The nanobody covered a largely helical surface of phospholipase D from Verrucomicrobiota, where a small hydrophobic patch lay among lysine, arginine and histidine side chains. All structures and binding effects described here were model predictions, and experiments might show something different.

Target sequence: MPSRLNELLEHYSRTLSDGRLSRGERRAIEAILADAGFDTHQKANLQSRLFKLAKSRVKSARAHDAFDWLQDALKTIPNKETRQTVSKVFFSPGDRCLKAINSLIGMARQKVDICVFTITDNRITDAIKRADRHGIRIRVITDNDKSHDAGSDIQELRRSGIPVRMDPTPDHMHHKFAVVDNNTVITGSYNWTRSAATRNFENLLVTDEPKIVKAYVKEFTHLWREFA

Starting nanobody: EVQLVESGGGLVQPGGSLTLSCAASGFDMKDYLTAWYRQAPGKKRELVAGVSEEVGTKYMDSVKGRFTISRDNAKNSVYLQMNSLRAEDTAVYYCAAEGPDDADKDYWGQGTLVTVSS

Structure prediction before any mutation:
């Protein structure tokens, strides 16, 4: 990654020495940029380096002020890549909440941290077990009282080797959230039950908004440690 | 009868491109999580990319920016556009559809081989 940035700066520097960015040079640079796959930080670094390079070729304080002004003006233009947060809401009765939960579990890459009041819908239990078989790290926090109810799938998950923790006190753990890959949150009123899908009026929020995700990651981590 | 039929695999040089296609029959693909998996010799099968109506597209990190999954509901088909191919992308690629039902009704295609070699 740094070597690709330096390679690109060398190309830009050569074009500045000629005093022009020719059509052929622009095409070559555009091809390198298209292949490099720079993230937002790397693009910002490149832009800053280009302004520094341009300023190094002029001595006028007035020209330096104009470059500084232009650099600041460009920062007011939104960066489209930082705008790709997704937030969706689903409602029950119906299959949409179930489909969203199972899609996110099924598309997990590394881990799924689950903090829910109860799990009795075997369609979700099966998705969790599939993810576990694919090598996804699953952790479950659930309510102590509900883990022993008839129809609870918690013991099935434990028998499959999935770590489960519960509040050891008589107080209820009433959360209904999950964090997928530390980048997506599922939350809402929807218990992971068939009645939530078929009978109850529930809501489910799915979001990758960084501040919200960070808050839920912190809460899961706290409770996981607390219920050890 | 439910069927997923892959096509588009083959031999390609490093840096090249391929488009994989998967056509579904017997079910409506838009109701399913549809995905491309791959399995290299001696390796576990891994999710490459997935798409669902509810949550959109997801990619494994090593293919982001190089691969694009897309779904055409009118053709009941899912595609994987693979660009800037590398030797490590060599694998059998499988199309899969995972339903919302609890009856182990995951549908899989036969697989199509992609070989990236000079």
């Amino acid at each position: 990654m740094p070597s690709r940035l330096n390679e690109l700066l060398e190309h830009y520097s050569r074009t500045l020495s000629d005093g022009r960015l020719s059509r052929g040079e622009r095409r070559a640079i555009e091809a390198i940029l298209a292949d490099a796959g720079f993230d937002t930080h790397q693009k910002a670094n490149l832009q800053s380096r280009l302004f520094k390079l341009a300023k190094s070729r002029v001595k006028s304080a007035r020209a330096h002020d104009a470059f500084d002004w232009l650099q600041d003006a460009l920062k007011t233009i939104p960066n489209k890549e930082t705008r790709q947060t997704v937030s969706k809401v689903f409602f029950s009765p119906g299959d949409r909440c179930l489909k969203a939960i199972n899609s996110l579990i099924g598309m997990a890459r590394q881990k799924v941290d689950i903090c829910v009041f109860t799990i009795t819908d075997n369609r979700i239990t099966d998705a969790i077990k599939r993810a576990d078989r694919h090598g996804i790290r699953i952790r479950v926090i659930t309510d102590n009282d509900k883990s022993h109810d008839a129809g609870s799938d918690i013991q099935e998950l434990r028998r499959s080797g999935i770590p489960v923790r519960m509040d050891p006190t008589p107080d209820h753990m009433h959360h209904k959230f999950a964090v997928v890959d530390n980048n997506t949150v599922i939350t809402g009123s929807y218990n992971w039950t068939r009645s939530a899908a078929t009978r109850n009026f529930e809501n489910l929020l799915v979001t990758d908004e960084p501040k919200i995700v960070k808050a839920y990651v912190k809460e899961f981590t706290h409770l996981w440690r607390e219920f050890a | 009868e439910v069927q997923l039929v892959e096509s588009g695999g083959g031999l390609v040089q490093p840096g090249g491109s391929l488009t994989l296609s998967c056509a579904a029959s017997g079910f409506d693909m838009k109701d399913y999580l549809t995905a491309w998996y791959r399995q290299a010799p001696g390796k576990k099968r891994e999710l490459v990319a997935g798409v669902s109506e509810e949550v959109g597209t997801k990619y494994m990190d090593s293919v982001k920016g190089r691969f694009t999954i897309s779904r055409d509901n009118a053709k009941n088909s899912v595609y994987l556009q693979m660009n800037s191919l590398r030797a490590e992308d060599t694998a059998v690629y499988y199309c899969a559809a995972e339903g919302p039902d609890d009856a182990d009704k995951d549908y899989w295609g036969q697989g199509t081989l992609v070989t990236v070699s000079s």

Residues were numbered sequentially along each chain, without an antibody scheme. At the start, binder L33, L47, V55 and K58 gathered around target M107, and binder S52 hydrogen-bonded to target S103. Binder D31, E54 and D106 formed salt bridges with target K99, R96 and R130, respectively. Each candidate was made from the best design so far and compared with it.

D102Q, in CDR3, was predicted to be neutral. The aspartate had rested against target N122 and hydrogen-bonded to it, whereas the glutamine only grazed target N122, R123, D126 and R194. The lost bond apparently contributed little, and the starting design was retained.

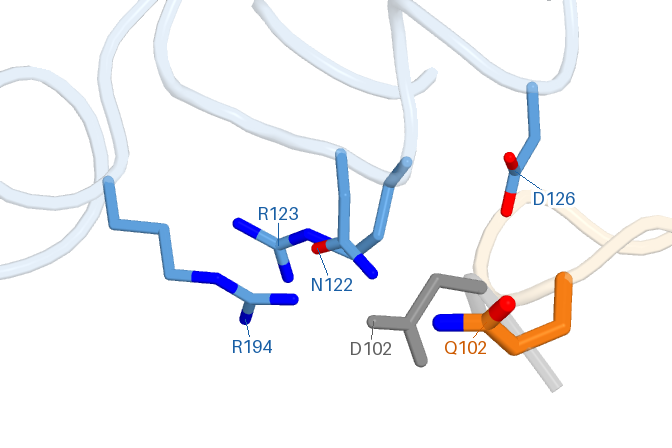
D102Q beside target N122, R123, D126 and R194, with the old side chain gray, the new one orange and target residues blue. Here and below, any dashes link polar atoms that lie close in one sampled model; only those that persist from model to model count as bonds in the text.

D106E, also in CDR3, ranked better and was carried forward. In place of the aspartate's salt bridge to target R130, the glutamate lay against R130 and H134 and hydrogen-bonded to the histidine. Binder E98 took over the pairing with R130, and binder D101 gained a salt bridge to target R123. The extra methylene probably gave the acid enough reach to engage H134.

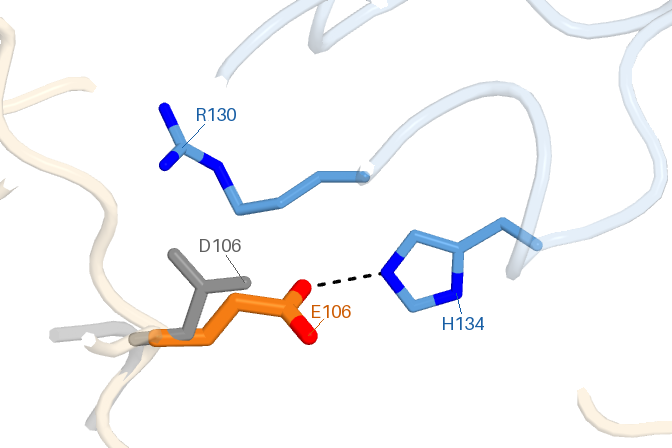
D106E with target R130 and H134, the old binder superimposed on the new pose.

K58V, in CDR2, underperformed in silico. Valine still contacted target M107, as lysine had, but binder L47 lost its backbone hydrogen bond to target R109, and the salt bridges to target K99 and R123 disappeared. A short, branched side chain may have supported the surrounding interface less well than the long, flexible lysine.

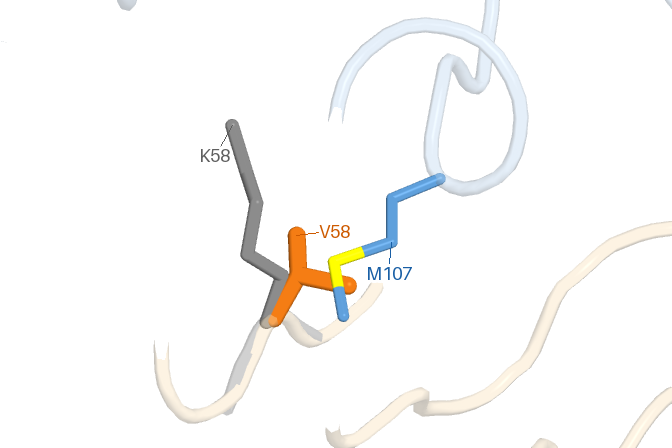
K58V with target M107, the old binder superimposed on the new pose.

The CDR2 substitution G50D ranked far worse. Glycine had made only marginal contact with target M107; aspartate pressed against it and formed a salt bridge with target R109. Meanwhile, binder L47 shifted from M107 to R109, and binder M60 lost contact with R109. Placing a charge against the methionine and disturbing the neighboring packing probably cost more than the ion pair returned.

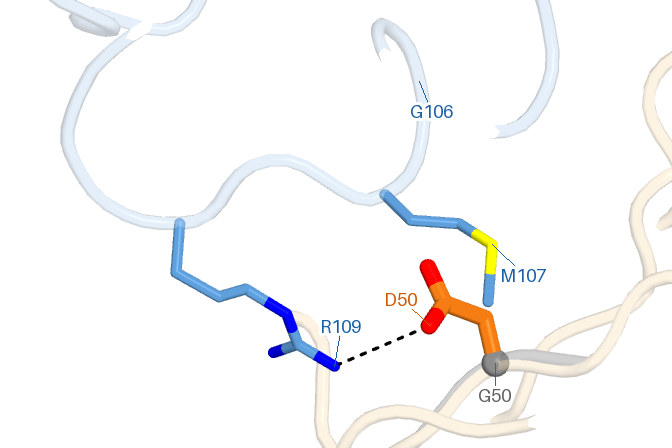
G50D with target G106, M107 and R109, the old binder superimposed on the new pose.

The predicted effect of K58L was negative. Leucine preserved the contact with target M107 and added one with R109, but binder E106 and W108 no longer packed against target H134. Since valine also ranked below lysine, hydrophobic contact alone seemed insufficient here, and the length or polar tip of lysine may have mattered.

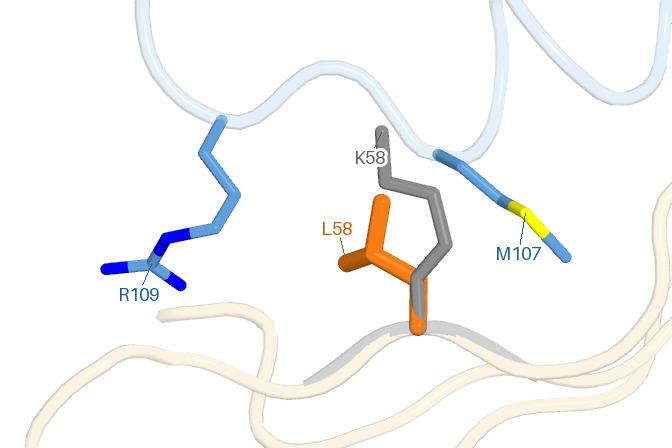
K58L with target M107 and R109, the old binder superimposed on the new pose.

The candidate carrying S52Q, in CDR2, was expected to be a much weaker binder. Glutamine kept a hydrogen bond to target S103 and also leaned on that residue, while binder E54 lost contact with target A100 and the salt bridges to target K99 and R123 were lost. The site probably had too little room for a longer hydrogen-bonding side chain.

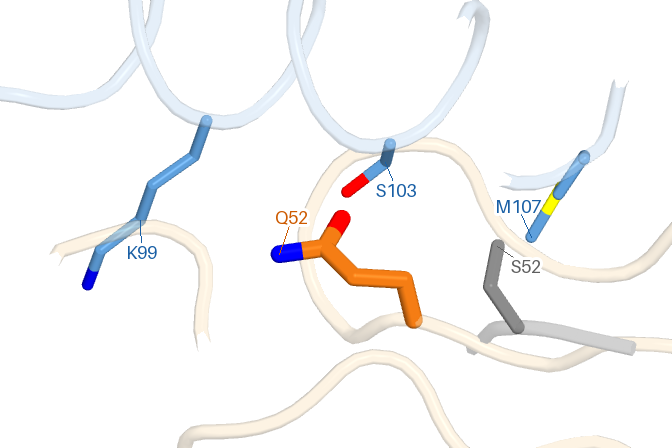
S52Q with target K99, S103 and M107.

S52Y was predicted to be strongly deleterious. The variant could not be placed reliably on the target, so no contacts could be compared with the serine's hydrogen bond to target S103. Crowding by the aromatic ring would fit the glutamine result, but remained an inference.

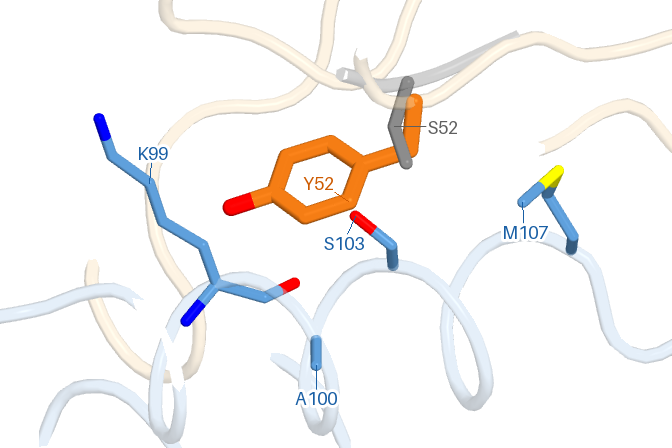
S52Y with target K99, A100, S103 and M107, the variant superimposed on the earlier design's pose.

E54Y, in CDR2, ranked worse. Tyrosine kept the glutamate's contacts with target F90, K99 and A100 and added R96, but the binder shifted, and the backbone hydrogen bond to target K88 passed from position 54 to binder E53. The salt bridges to target K99 and R123 were also lost, suggesting that the ring was accommodated at a cost elsewhere.

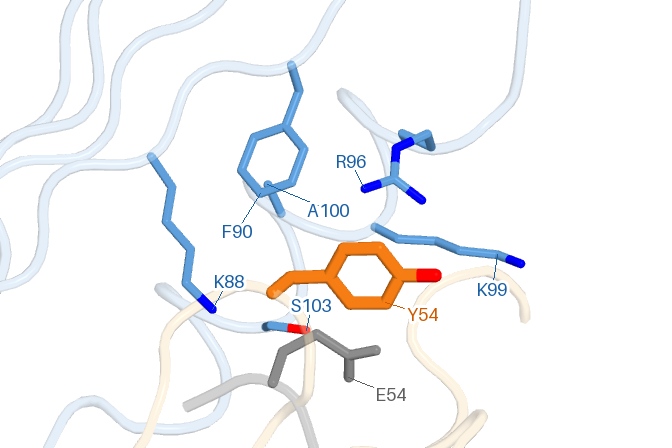
E54Y with target K88, F90, R96, K99, A100 and S103.

P100L, in CDR3, outperformed the best design so far in silico and was kept alongside D106E. Proline had touched target L98 and K99; leucine lay along target K99, N102 and S103, with a backbone hydrogen bond to N102. That bond had also appeared with proline in several lower-ranked candidates, so the fit of leucine against the helix was the likelier explanation. The gain came despite losing the salt bridge to target R123 and some packing against target H134.

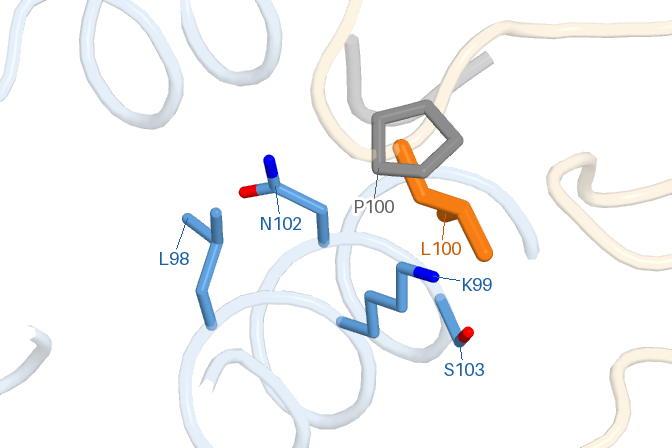
P100L with target L98, K99, N102 and S103.

V55P, in CDR2, had a negative predicted effect. Valine had covered target A100, S103, L104 and M107, whereas proline packed against only L104 and M107. Proline also took over the backbone hydrogen bond to target K88 from binder E54, which lost contact with target K99. Its rigid ring probably reshaped the loop and left the patch less well covered.

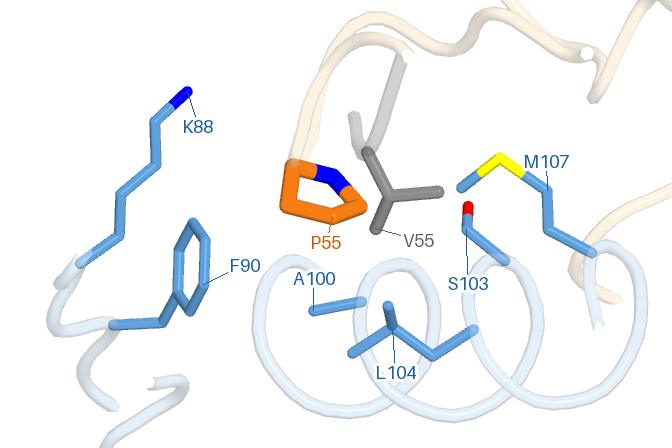
V55P with target K88, F90, A100, S103, L104 and M107.

E98L, in CDR3, was predicted to be beneficial and joined the retained substitutions. It exchanged the glutamate's packing and salt bridge with target R130 for packing against target H134. Binder A103 replaced E106 against R130, and binder D31 lost its salt bridge to target K99. A nonpolar contact with the histidine ring apparently suited this position better than an ion pair.

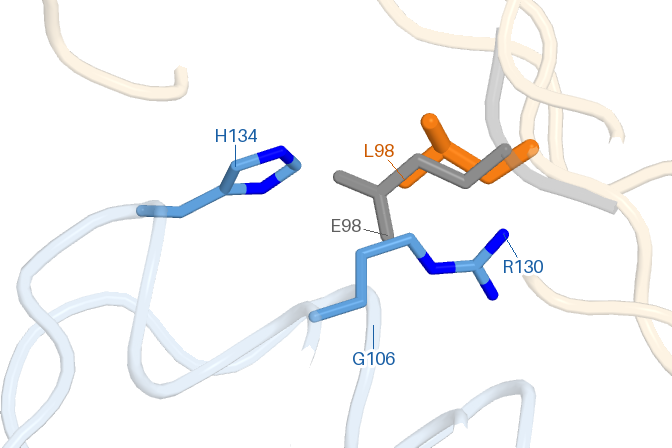
E98L with target G106, R130 and H134.

G56V, in CDR2, ranked about the same and was not kept. Glycine had skimmed target K88 and M107, and valine made only slight contact with M107. Binder V48 and K58 gained backbone hydrogen bonds to target R109, while K58 lost its contact with target M107 and its hydrogen bond to target T184. These and other rearrangements may have offset one another.

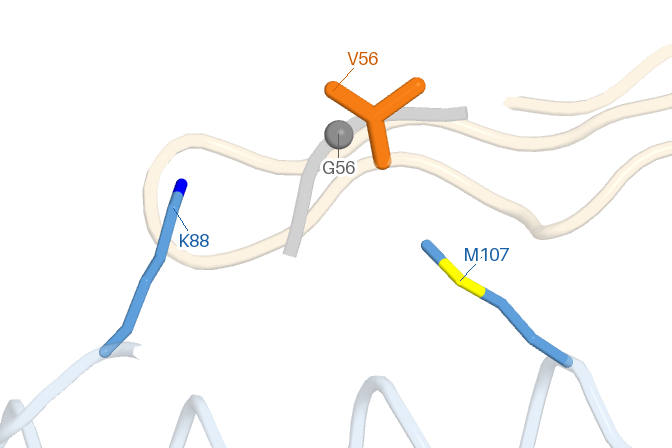
G56V with target K88 and M107.

The predicted effect of E54W was neutral, so glutamate stayed. Tryptophan lay against target R96 and K99, giving up the contacts with target F90 and A100 and the backbone hydrogen bond to K88. An indole beside two basic side chains may have compensated, although the contacts did not clearly explain why tryptophan was tolerated when tyrosine, in an earlier background, was not.

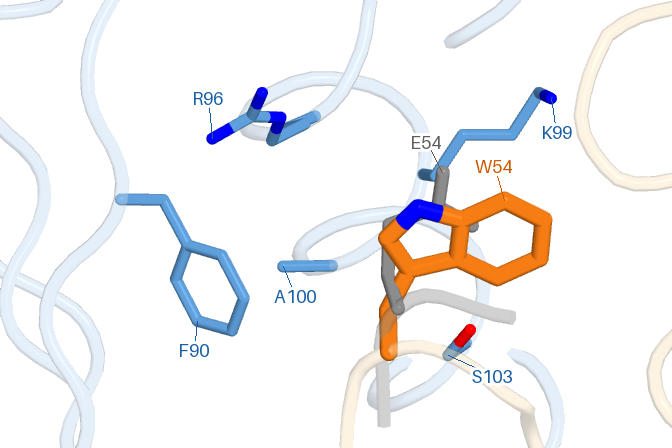
E54W with target F90, R96, K99, A100 and S103.

V55M left the ranking essentially unchanged and was not carried forward. Methionine kept all of the valine's contacts and extended to target K88, F90 and V206. However, the pose shifted, separating binder Y59 from target H41 and breaking the hydrogen bond between binder N83 and target N45. Those losses may have cancelled the broader local packing.

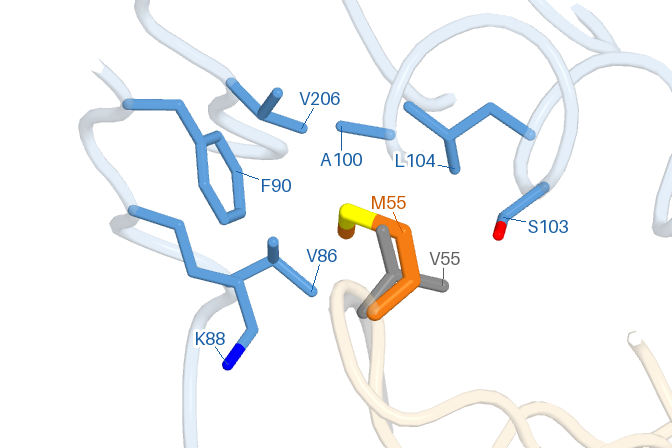
V55M with target V86, K88, F90, A100, S103, L104 and V206.

The best design overall was E98L+P100L+D106E, which ranked far better than the start and had a confidently predicted interface.

Final nanobody: EVQLVESGGGLVQPGGSLTLSCAASGFDMKDYLTAWYRQAPGKKRELVAGVSEEVGTKYMDSVKGRFTISRDNAKNSVYLQMNSLRAEDTAVYYCAALGLDDADKEYWGQGTLVTVSS

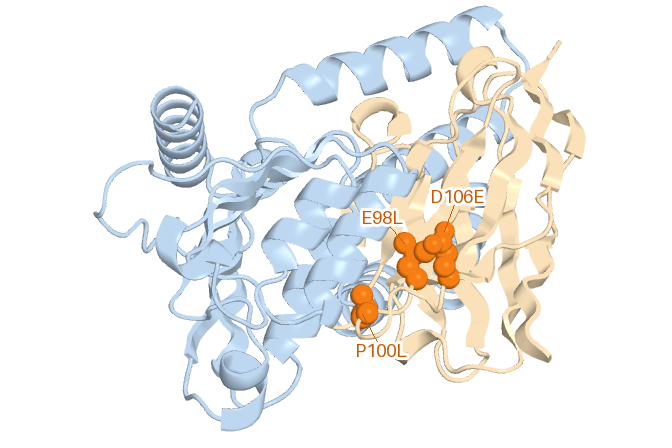
The final complex, with the target pale blue, the binder pale orange and the side chains of E98L+P100L+D106E as orange spheres.

Taken together, the predictions favored a binder that covered target M107 and its neighbors with L33, L47, V55 and the stem of K58. In CDR3, they favored leucine at position 100 against target K99, N102 and S103, leucine at 98 against target H134, and glutamate at 106 to hydrogen-bond with that histidine, while the loop's backbone held target R130. Binder framework residues extended the modelled interface, with E46 and M60 at target R109 and T68, N83 and S84 along the helix bearing target N45 and S48, though none was varied.

In CDR2, the predictions favored glycine at 50, a small hydrogen-bonding serine at 52 and lysine at 58. Glutamate or tryptophan served at 54, and valine or methionine at 55. They disfavored aspartate at 50, bulky residues at 52, tyrosine at 54, proline at 55 and branched hydrophobic residues at 58. Although the surface was rich in basic residues, an added salt bridge or a wider set of contacts did not reliably improve predicted binding.